The target is a thioredoxin from Planctomycetota, possibly a single domain of the full protein. Thioredoxins typically use a pair of cysteines to exchange disulfide bonds.

Target sequence: MLGLAIVLAVQQLAIGASPTSYAAALKDAEARNRPLVVLVGANWCPGCQTMKHRVLPRLAARGRLASVNYVVVDSDQQPQLASQLMRGNSIPQLIVFSRSESGWQRSQITGAASEQEVQSLIDRAVAAQQSAVTTAGGGH

Starting binder, a 65-residue minibinder: SDEEIDRFVEWARSSSSPRKRRVGEEFARRGRSEATRRERQALLAAIINGNGRRAMRLLERILRR

In silico complex, binder last:
């Protein structure tokens, strides 16, 4: 519940976002019952560039992002949104929101991470969300 | 490296925050020559660790000396 409230409030402040904008990605993730993966970073940040230009694209090329919505939030372009999403002072932050029986859940990796570490977090979120849908009697 | 520090300083100089712009401009003007080896290493570590707040505080500290 807390994660959903934060996401909704920040969404209304994210005007003028790109086609892969946070607001659009969240709306689609909710509509399609998929996890939302958010990478928060900045251009000055070396680990952020590694995540944005190598780790996440490699996972995407291997099909590992097919069951999630993925969006990048640049703290220079969207400072209020970035500050609302972040927990802690260091970037990059890879934040995964997933639906569970008790509502939205949040997990996070802080700092640059390997493809394997990111893949494991995403796979766990997808599995948890699929389990919640099955228990409720809904589809994927 | 000096490139990572330069990129962070340019970010500060481009900021919508007047405080960040002032700090970035002053560091570009005089801060590189005034920073000790230890201060430069700490600043680089903060930047590499993605801790922008600490990096900004280190720039300000160097300039106040």

The site on the target consists of the loop residues Trp44, Cys45, Asp76, Asn89, Ser90 and Ile91, with Pro46 in a helix. All structures and outcomes here are computed predictions, and none has been measured. The starting binder is the first lead.

## Trial 1

The binder takes arginine in place of Trp11, alanine in place of Lys20 and valine in place of Gly52. Trp11, in helix 1, packs against target Trp44 and Asp76 and hydrogen-bonds to the latter. Gly52, in helix 4, grazes target Trp44 and Asn89, while Lys20 has no steady contact.

The predicted consequence is much weaker binding, with no reliable placement on the target. Losing the ring at 11 or crowding at 52 could be responsible.

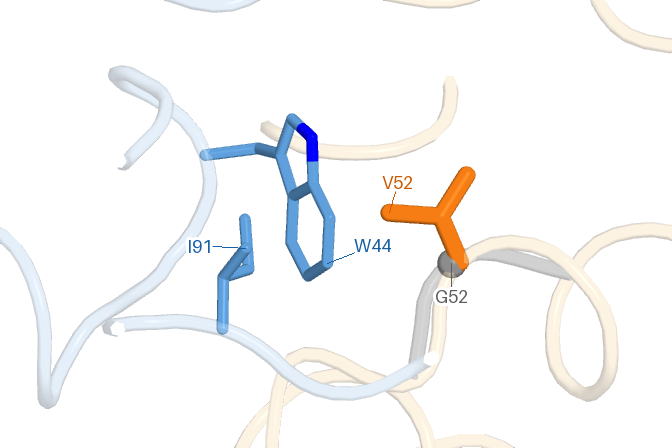
Valine in place of Gly52, overlaid on the earlier pose near target Trp44 and Ile91, with the old side chain gray, the new one orange and target residues blue. Here and below, any dashes link polar atoms that lie close in one sampled model; the discussion ignores those that don't recur across predictions.

## Trial 2

Tyrosine goes in place of Ser16, a loop residue without steady target contact, and proline in place of Arg53, which hydrogen-bonds from helix 4 to target Asn89.

The pair leaves predicted binding about as it is, and the current lead stays. Tyr16 makes no lasting contact, while Pro53 packs against Asn89, perhaps making up for the lost bond.

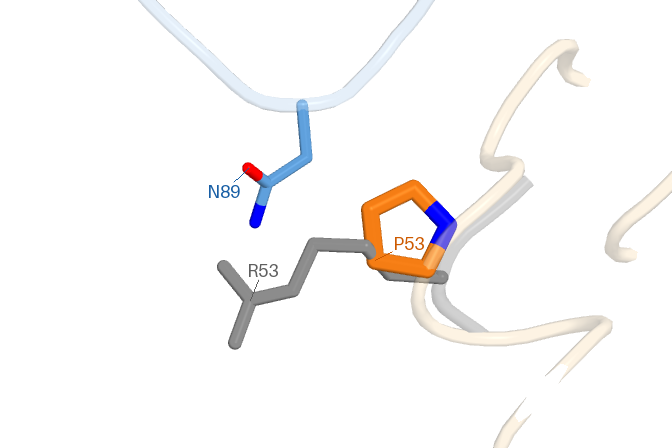
Proline in place of Arg53, with target Asn89.

## Trial 3

Helix 1 receives arginine in place of Asp6, asparagine in place of Arg7 and histidine in place of Trp11. Asp6 has no steady contact, Arg7 brushes target Asn43 and Trp44, and Trp11 lies against Trp44 and Asp76.

Predicted affinity stands above that of the current lead, and all three mutations carry forward. His11 keeps both packing contacts and the hydrogen bond to Asp76, Asn7 only skims Trp44, and Arg6 stays off the target. A smaller polar ring may suit the spot beside the acid, but the contacts change too little to explain the gain.

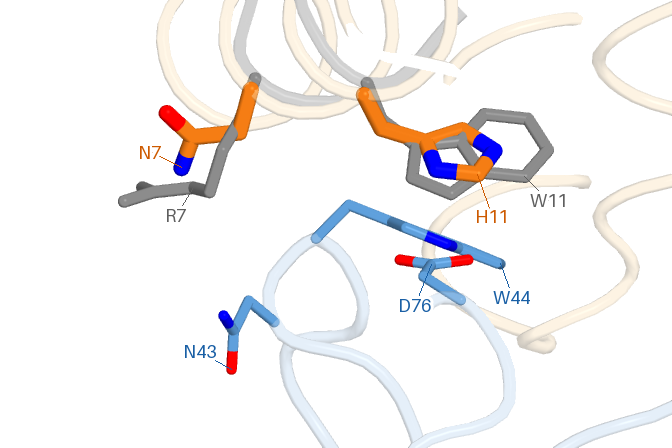
Histidine in place of Trp11 and asparagine in place of Arg7, with target Asn43, Trp44 and Asp76.

## Trial 4

Phenylalanine goes in place of Glu4, which now just reaches target Pro46, and glutamate in place of Phe8, which packs against target Trp44. Both sit in helix 1.

The binder is expected to lose a great deal of affinity, and no dependable complex emerges. A charged carboxylate is probably a poor substitute for an aromatic ring against tryptophan, though Phe4 may contribute.

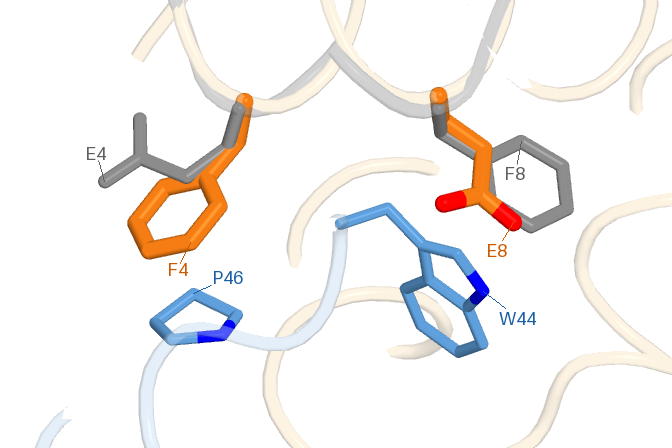
Phenylalanine in place of Glu4 and glutamate in place of Phe8, overlaid on the earlier pose with target Trp44 and Pro46.

## Trial 5

Glutamine goes in place of Phe8, a partner of target Trp44, and methionine in place of Gly50. This glycine lies in the loop between helices 3 and 4 and forms a backbone-to-backbone hydrogen bond with target Ile91.

Modelled affinity is severely compromised, and the binding mode is uncertain. Glutamine offers less nonpolar surface, and a side chain at 50 may keep the two backbones apart. Either could suffice.

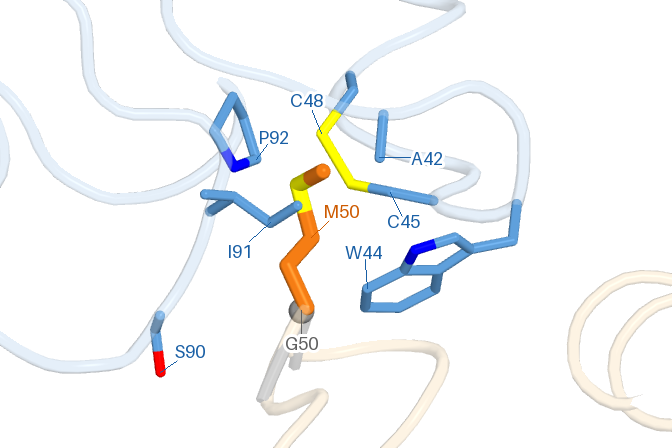
Methionine in place of Gly50, overlaid on the earlier pose near target Trp44, Cys45, Cys48 and Ile91.

## Trial 6

The mutations are methionine in place of Asn49 and arginine in place of Gly50. Asn49, at the end of helix 3, has a backbone hydrogen bond with target Ser90, next to the one from Gly50 to Ile91.

The computed result is sharply weakened binding, without a convincing pose. Phe8 is intact this time, which suggests that this short stretch matters in its own right.

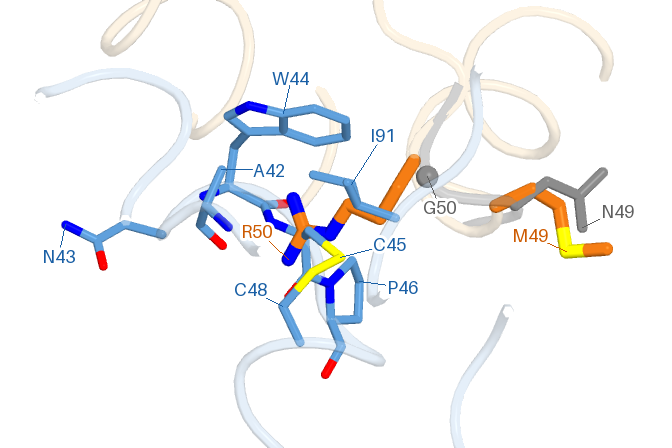
Arginine in place of Gly50 and methionine in place of Asn49, overlaid on the earlier pose near target Trp44, Cys45 and Ile91.

## Trial 7

Tyrosine goes in place of His11, which packs on target Trp44 and bonds to Asp76, and alanine in place of Gly52, which lightly touches Trp44 and Asn89.

These mutations leave expected binding roughly unchanged and are not kept. Tyr11 packs against both Trp44 and Asp76 but loses the hydrogen bond, while Ala52 adds packing on Trp44. The bond therefore seems dispensable, at least with this extra contact.

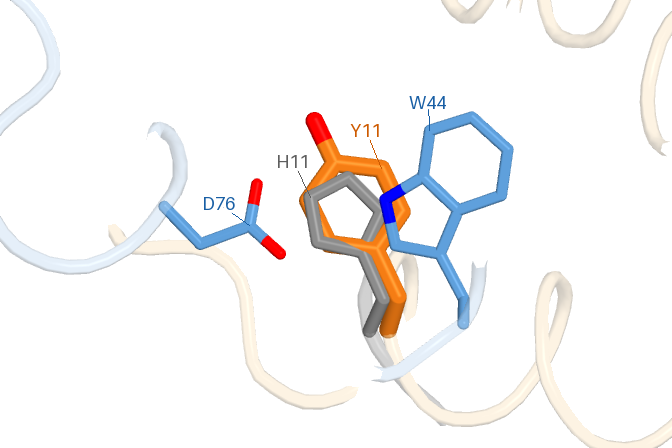
Tyrosine in place of His11, with target Trp44 and Asp76.

## Trial 8

The binder takes leucine in place of His11, the contact to target Trp44 and Asp76, and histidine in place of Gly50, the backbone partner of target Ile91.

Computed affinity falls far below that of the current lead, and the binder has no trustworthy position. Leucine offers Asp76 no polar group, but the recurring loss of Gly50 could account for the result alone.

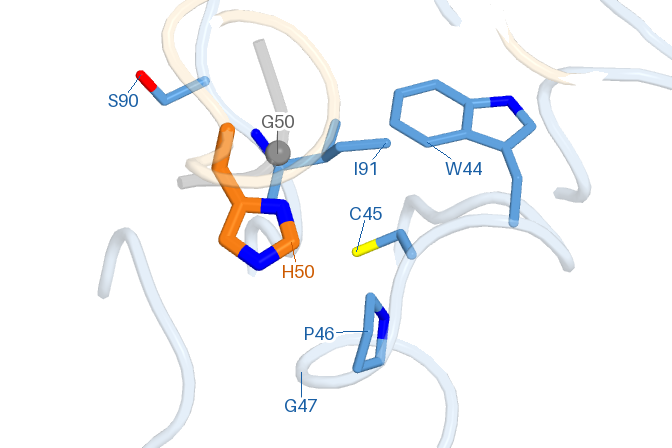
Histidine in place of Gly50, with target Trp44, Cys45, Pro46, Gly47, Ser90 and Ile91.

## Trial 9

Valine goes in place of Phe8 and asparagine in place of His11. Both old residues pack against target Trp44, and His11 also bonds to Asp76.

The model forecasts a large loss of affinity and cannot place the binder with confidence. Two rings leave Trp44 at once, and short, branched valine probably cannot cover what phenylalanine does.

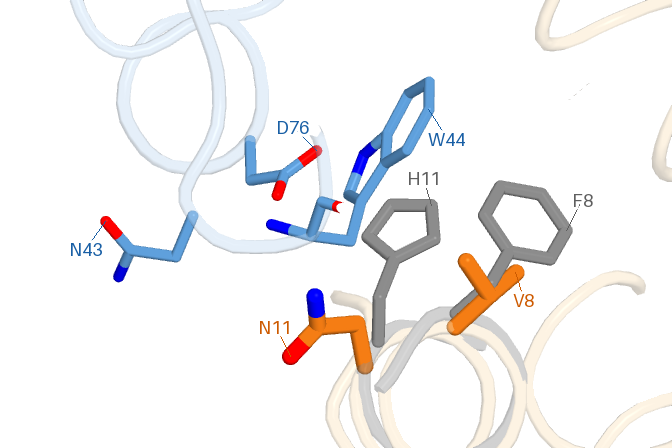
Asparagine in place of His11 and valine in place of Phe8, overlaid on the earlier pose with target Asn43, Trp44 and Asp76.

## Trial 10

Aspartate goes in place of both Asn7 and Phe8, and glycine in place of Asn51. Asn7 skims target Trp44 and Phe8 packs against it, while Asn51, in the loop, grazes Trp44, Asn89 and Ser90.

Predicted affinity is badly impaired, with no settled pose. Swapping the ring for a charge is a likely cause, although glycine could also loosen the loop.

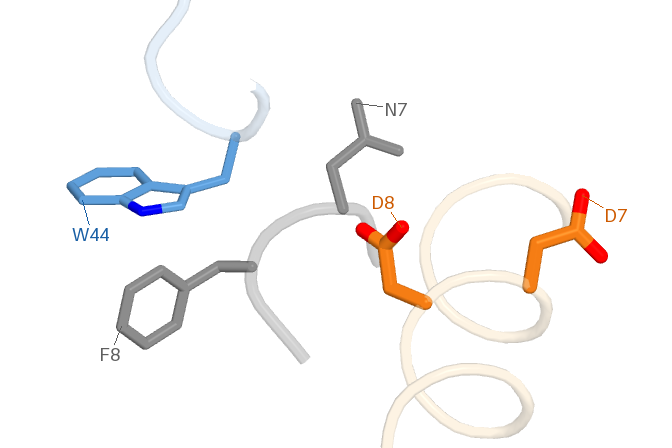
Aspartate in place of Phe8 and Asn7, overlaid on the earlier pose with target Trp44.

## Trial 11

Leucine goes in place of Phe8, and alanine in place of Ile47 in helix 3. The old residues both pack against target Trp44.

The expected consequence is greatly weakened binding, and the arrangement of the complex is unclear. Both replacements are nonpolar but smaller, so size and shape probably matter here as well as hydrophobicity.

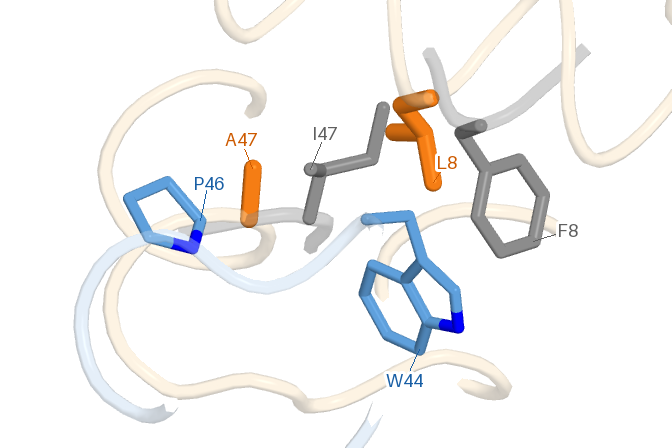
Alanine in place of Ile47 and leucine in place of Phe8, with target Trp44 and Pro46.

## Trial 12

Asparagine goes in place of His11 and proline in place of Arg53. His11 contacts target Trp44 and Asp76, while Arg53 has no steady contact in the current lead.

Together they strengthen predicted binding, and both carry forward. Asn11 packs on Trp44 and keeps the hydrogen bond to Asp76, a good match for an amide. Pro53 adds packing against target Asn89 and may stiffen the start of helix 4. Neither earns the credit alone, but tolerance of Asn11 here points toward Val8 as the problem in trial 9.

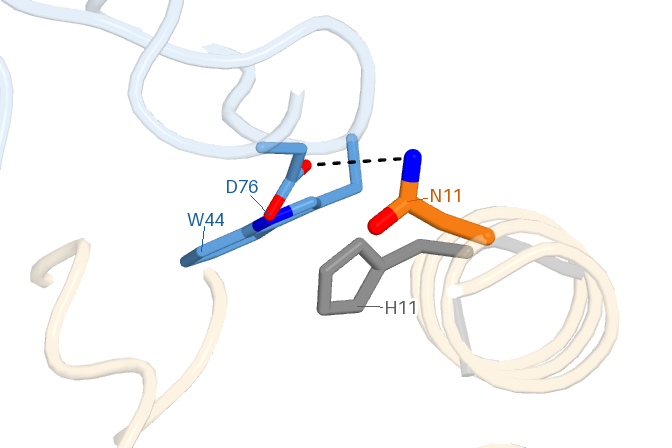
Asparagine in place of His11, with target Trp44 and Asp76.

## Trial 13

Serine goes in place of Asn51, which brushes target Trp44, Asn89 and Ser90, and aspartate in place of Pro53, which rests against Asn89.

Modelled affinity stands well below that of the current lead, with no credible pose. Earlier leads hold their pose without proline, so the new charge or an altered loop shape may matter more than its removal.

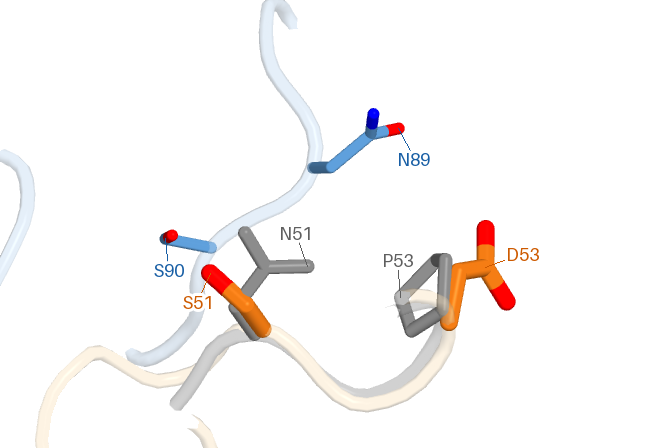
Serine in place of Asn51 and aspartate in place of Pro53, overlaid on the earlier pose with target Asn89 and Ser90.

## Trial 14

The binder takes tyrosine in place of Phe8, arginine in place of Asn49 and glycine in place of Pro53. Phe8 packs on target Trp44, Asn49 now just touches Ser90 and Ile91, and Pro53 meets Asn89.

A steep loss of affinity is predicted, and the pose is unresolved. The added hydroxyl, the long arginine or the flexible glycine could each disturb the fit.

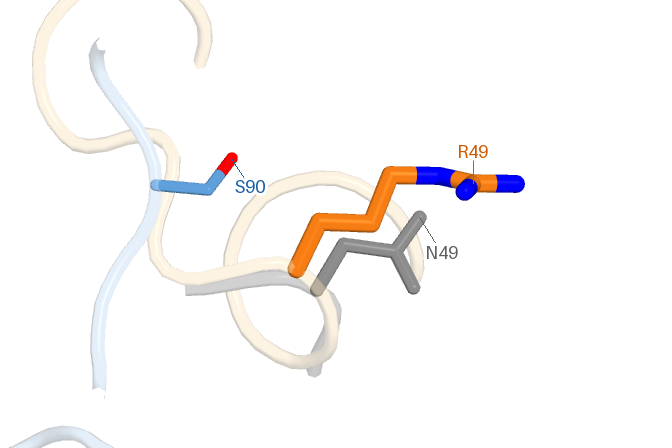
Arginine in place of Asn49, overlaid on the earlier pose with target Ser90.

## Trial 15

Tryptophan goes in place of Asn49, lightly in contact with target Ser90 and Ile91, and lysine in place of Gly50, backbone-bonded to Ile91.

Expected affinity is heavily compromised, and no reliable complex forms in the model. Two bulky side chains plausibly obstruct the close approach of the backbones.

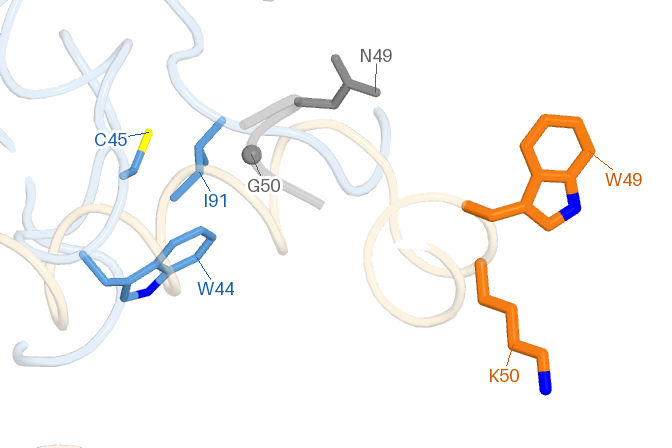
Lysine in place of Gly50 and tryptophan in place of Asn49, overlaid on the earlier pose with target Trp44, Cys45 and Ile91.

## Trial 16

Valine goes in place of Glu4, at the edge of target Pro46, and tyrosine in place of Asn51, which skims Trp44, Asn89 and Ser90.

The predicted effect is much weaker binding, with the binder's position in doubt. Such light contacts do not explain the loss, though Asn51 may help shape the loop that presents Gly50.

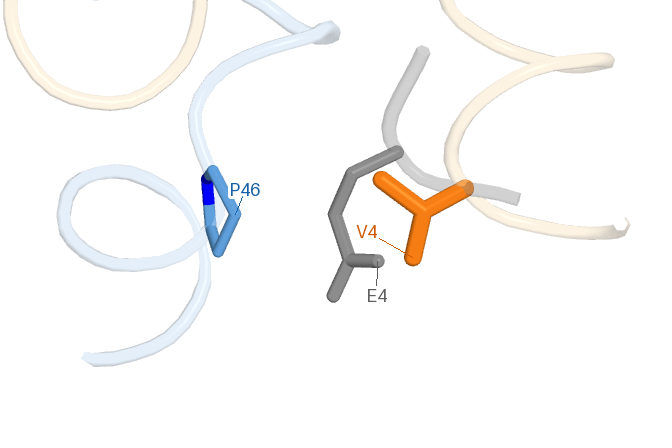
Valine in place of Glu4, overlaid on the earlier pose with target Pro46.

## Trial 17

Alanine goes in place of Gly24 in helix 2, arginine in place of Gln41 in helix 3 and asparagine in place of Arg64 in helix 4. None of the old residues steadily touches the target.

The set leaves computed binding about level, and the current lead stays. The new residues also remain off the interface, which probably explains the tolerance.

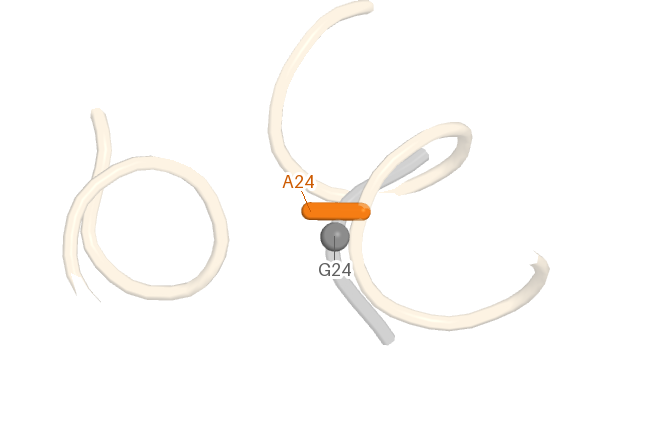
Alanine in place of Gly24, with no target residue close enough to draw.

## Trial 18

Tryptophan goes in place of Glu4, which grazes target Pro46, and leucine in place of Gly52, which grazes Trp44 and Asn89.

Predicted affinity stands below that of the current lead, and neither mutation is kept. Yet Trp4 packs on Pro46, Leu52 packs on Trp44, and binder Lys20 gains a salt bridge to target Asp76. These contacts do not explain the decline, though the extra bulk may strain the fit.

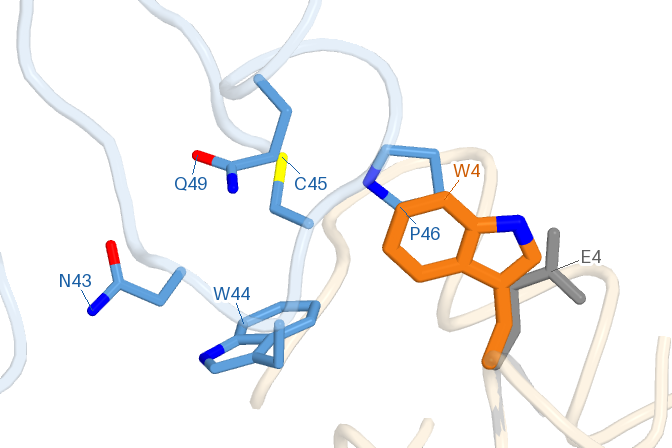
Tryptophan in place of Glu4, with target Asn43, Trp44, Cys45, Pro46 and Gln49.

## What the target wants

The best design overall comes from trial 12. It carries Arg6, Asn7, Asn11 and Pro53, has a confidently modelled interface and is predicted to bind better than the starting binder.

Final sequence: SDEEIRNFVENARSSSSPRKRRVGEEFARRGRSEATRRERQALLAAIINGNGPRAMRLLERILRR

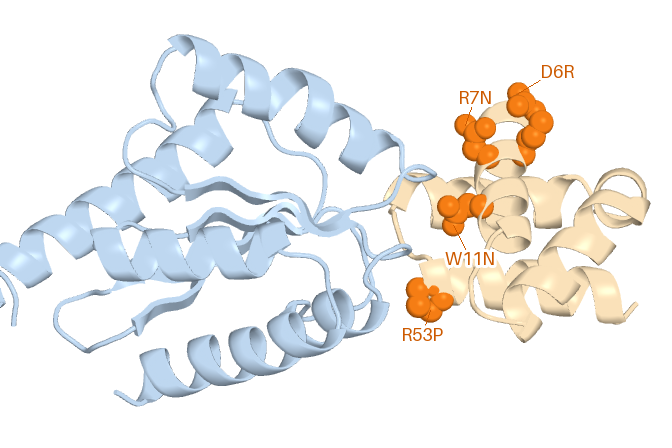
The final complex, with the target pale blue, the binder pale orange and side chains that differ from the start as orange spheres.

The predictions favor nonpolar packing around target Trp44, supplied by binder Phe8 and Ile47, and glycine at 50 for the backbone bond to target Ile91. Every variant replacing one of these fares far worse, although each also carries another mutation.

At binder position 11, they favor a compact polar side chain that touches Trp44 and hydrogen-bonds to target Asp76. Asparagine or histidine serves, and larger aromatic rings are tolerated. Proline at 53, against target Asn89, is favored in combination with Asn11.

The predictions argue against smaller or charged residues at 8, any side chain at 50, and replacing Asn49 or Asn51 despite their light contacts. Position 52 accepts alanine alongside Tyr11, but adding bulk at both 4 and 52 lowers predicted affinity even as it adds contacts.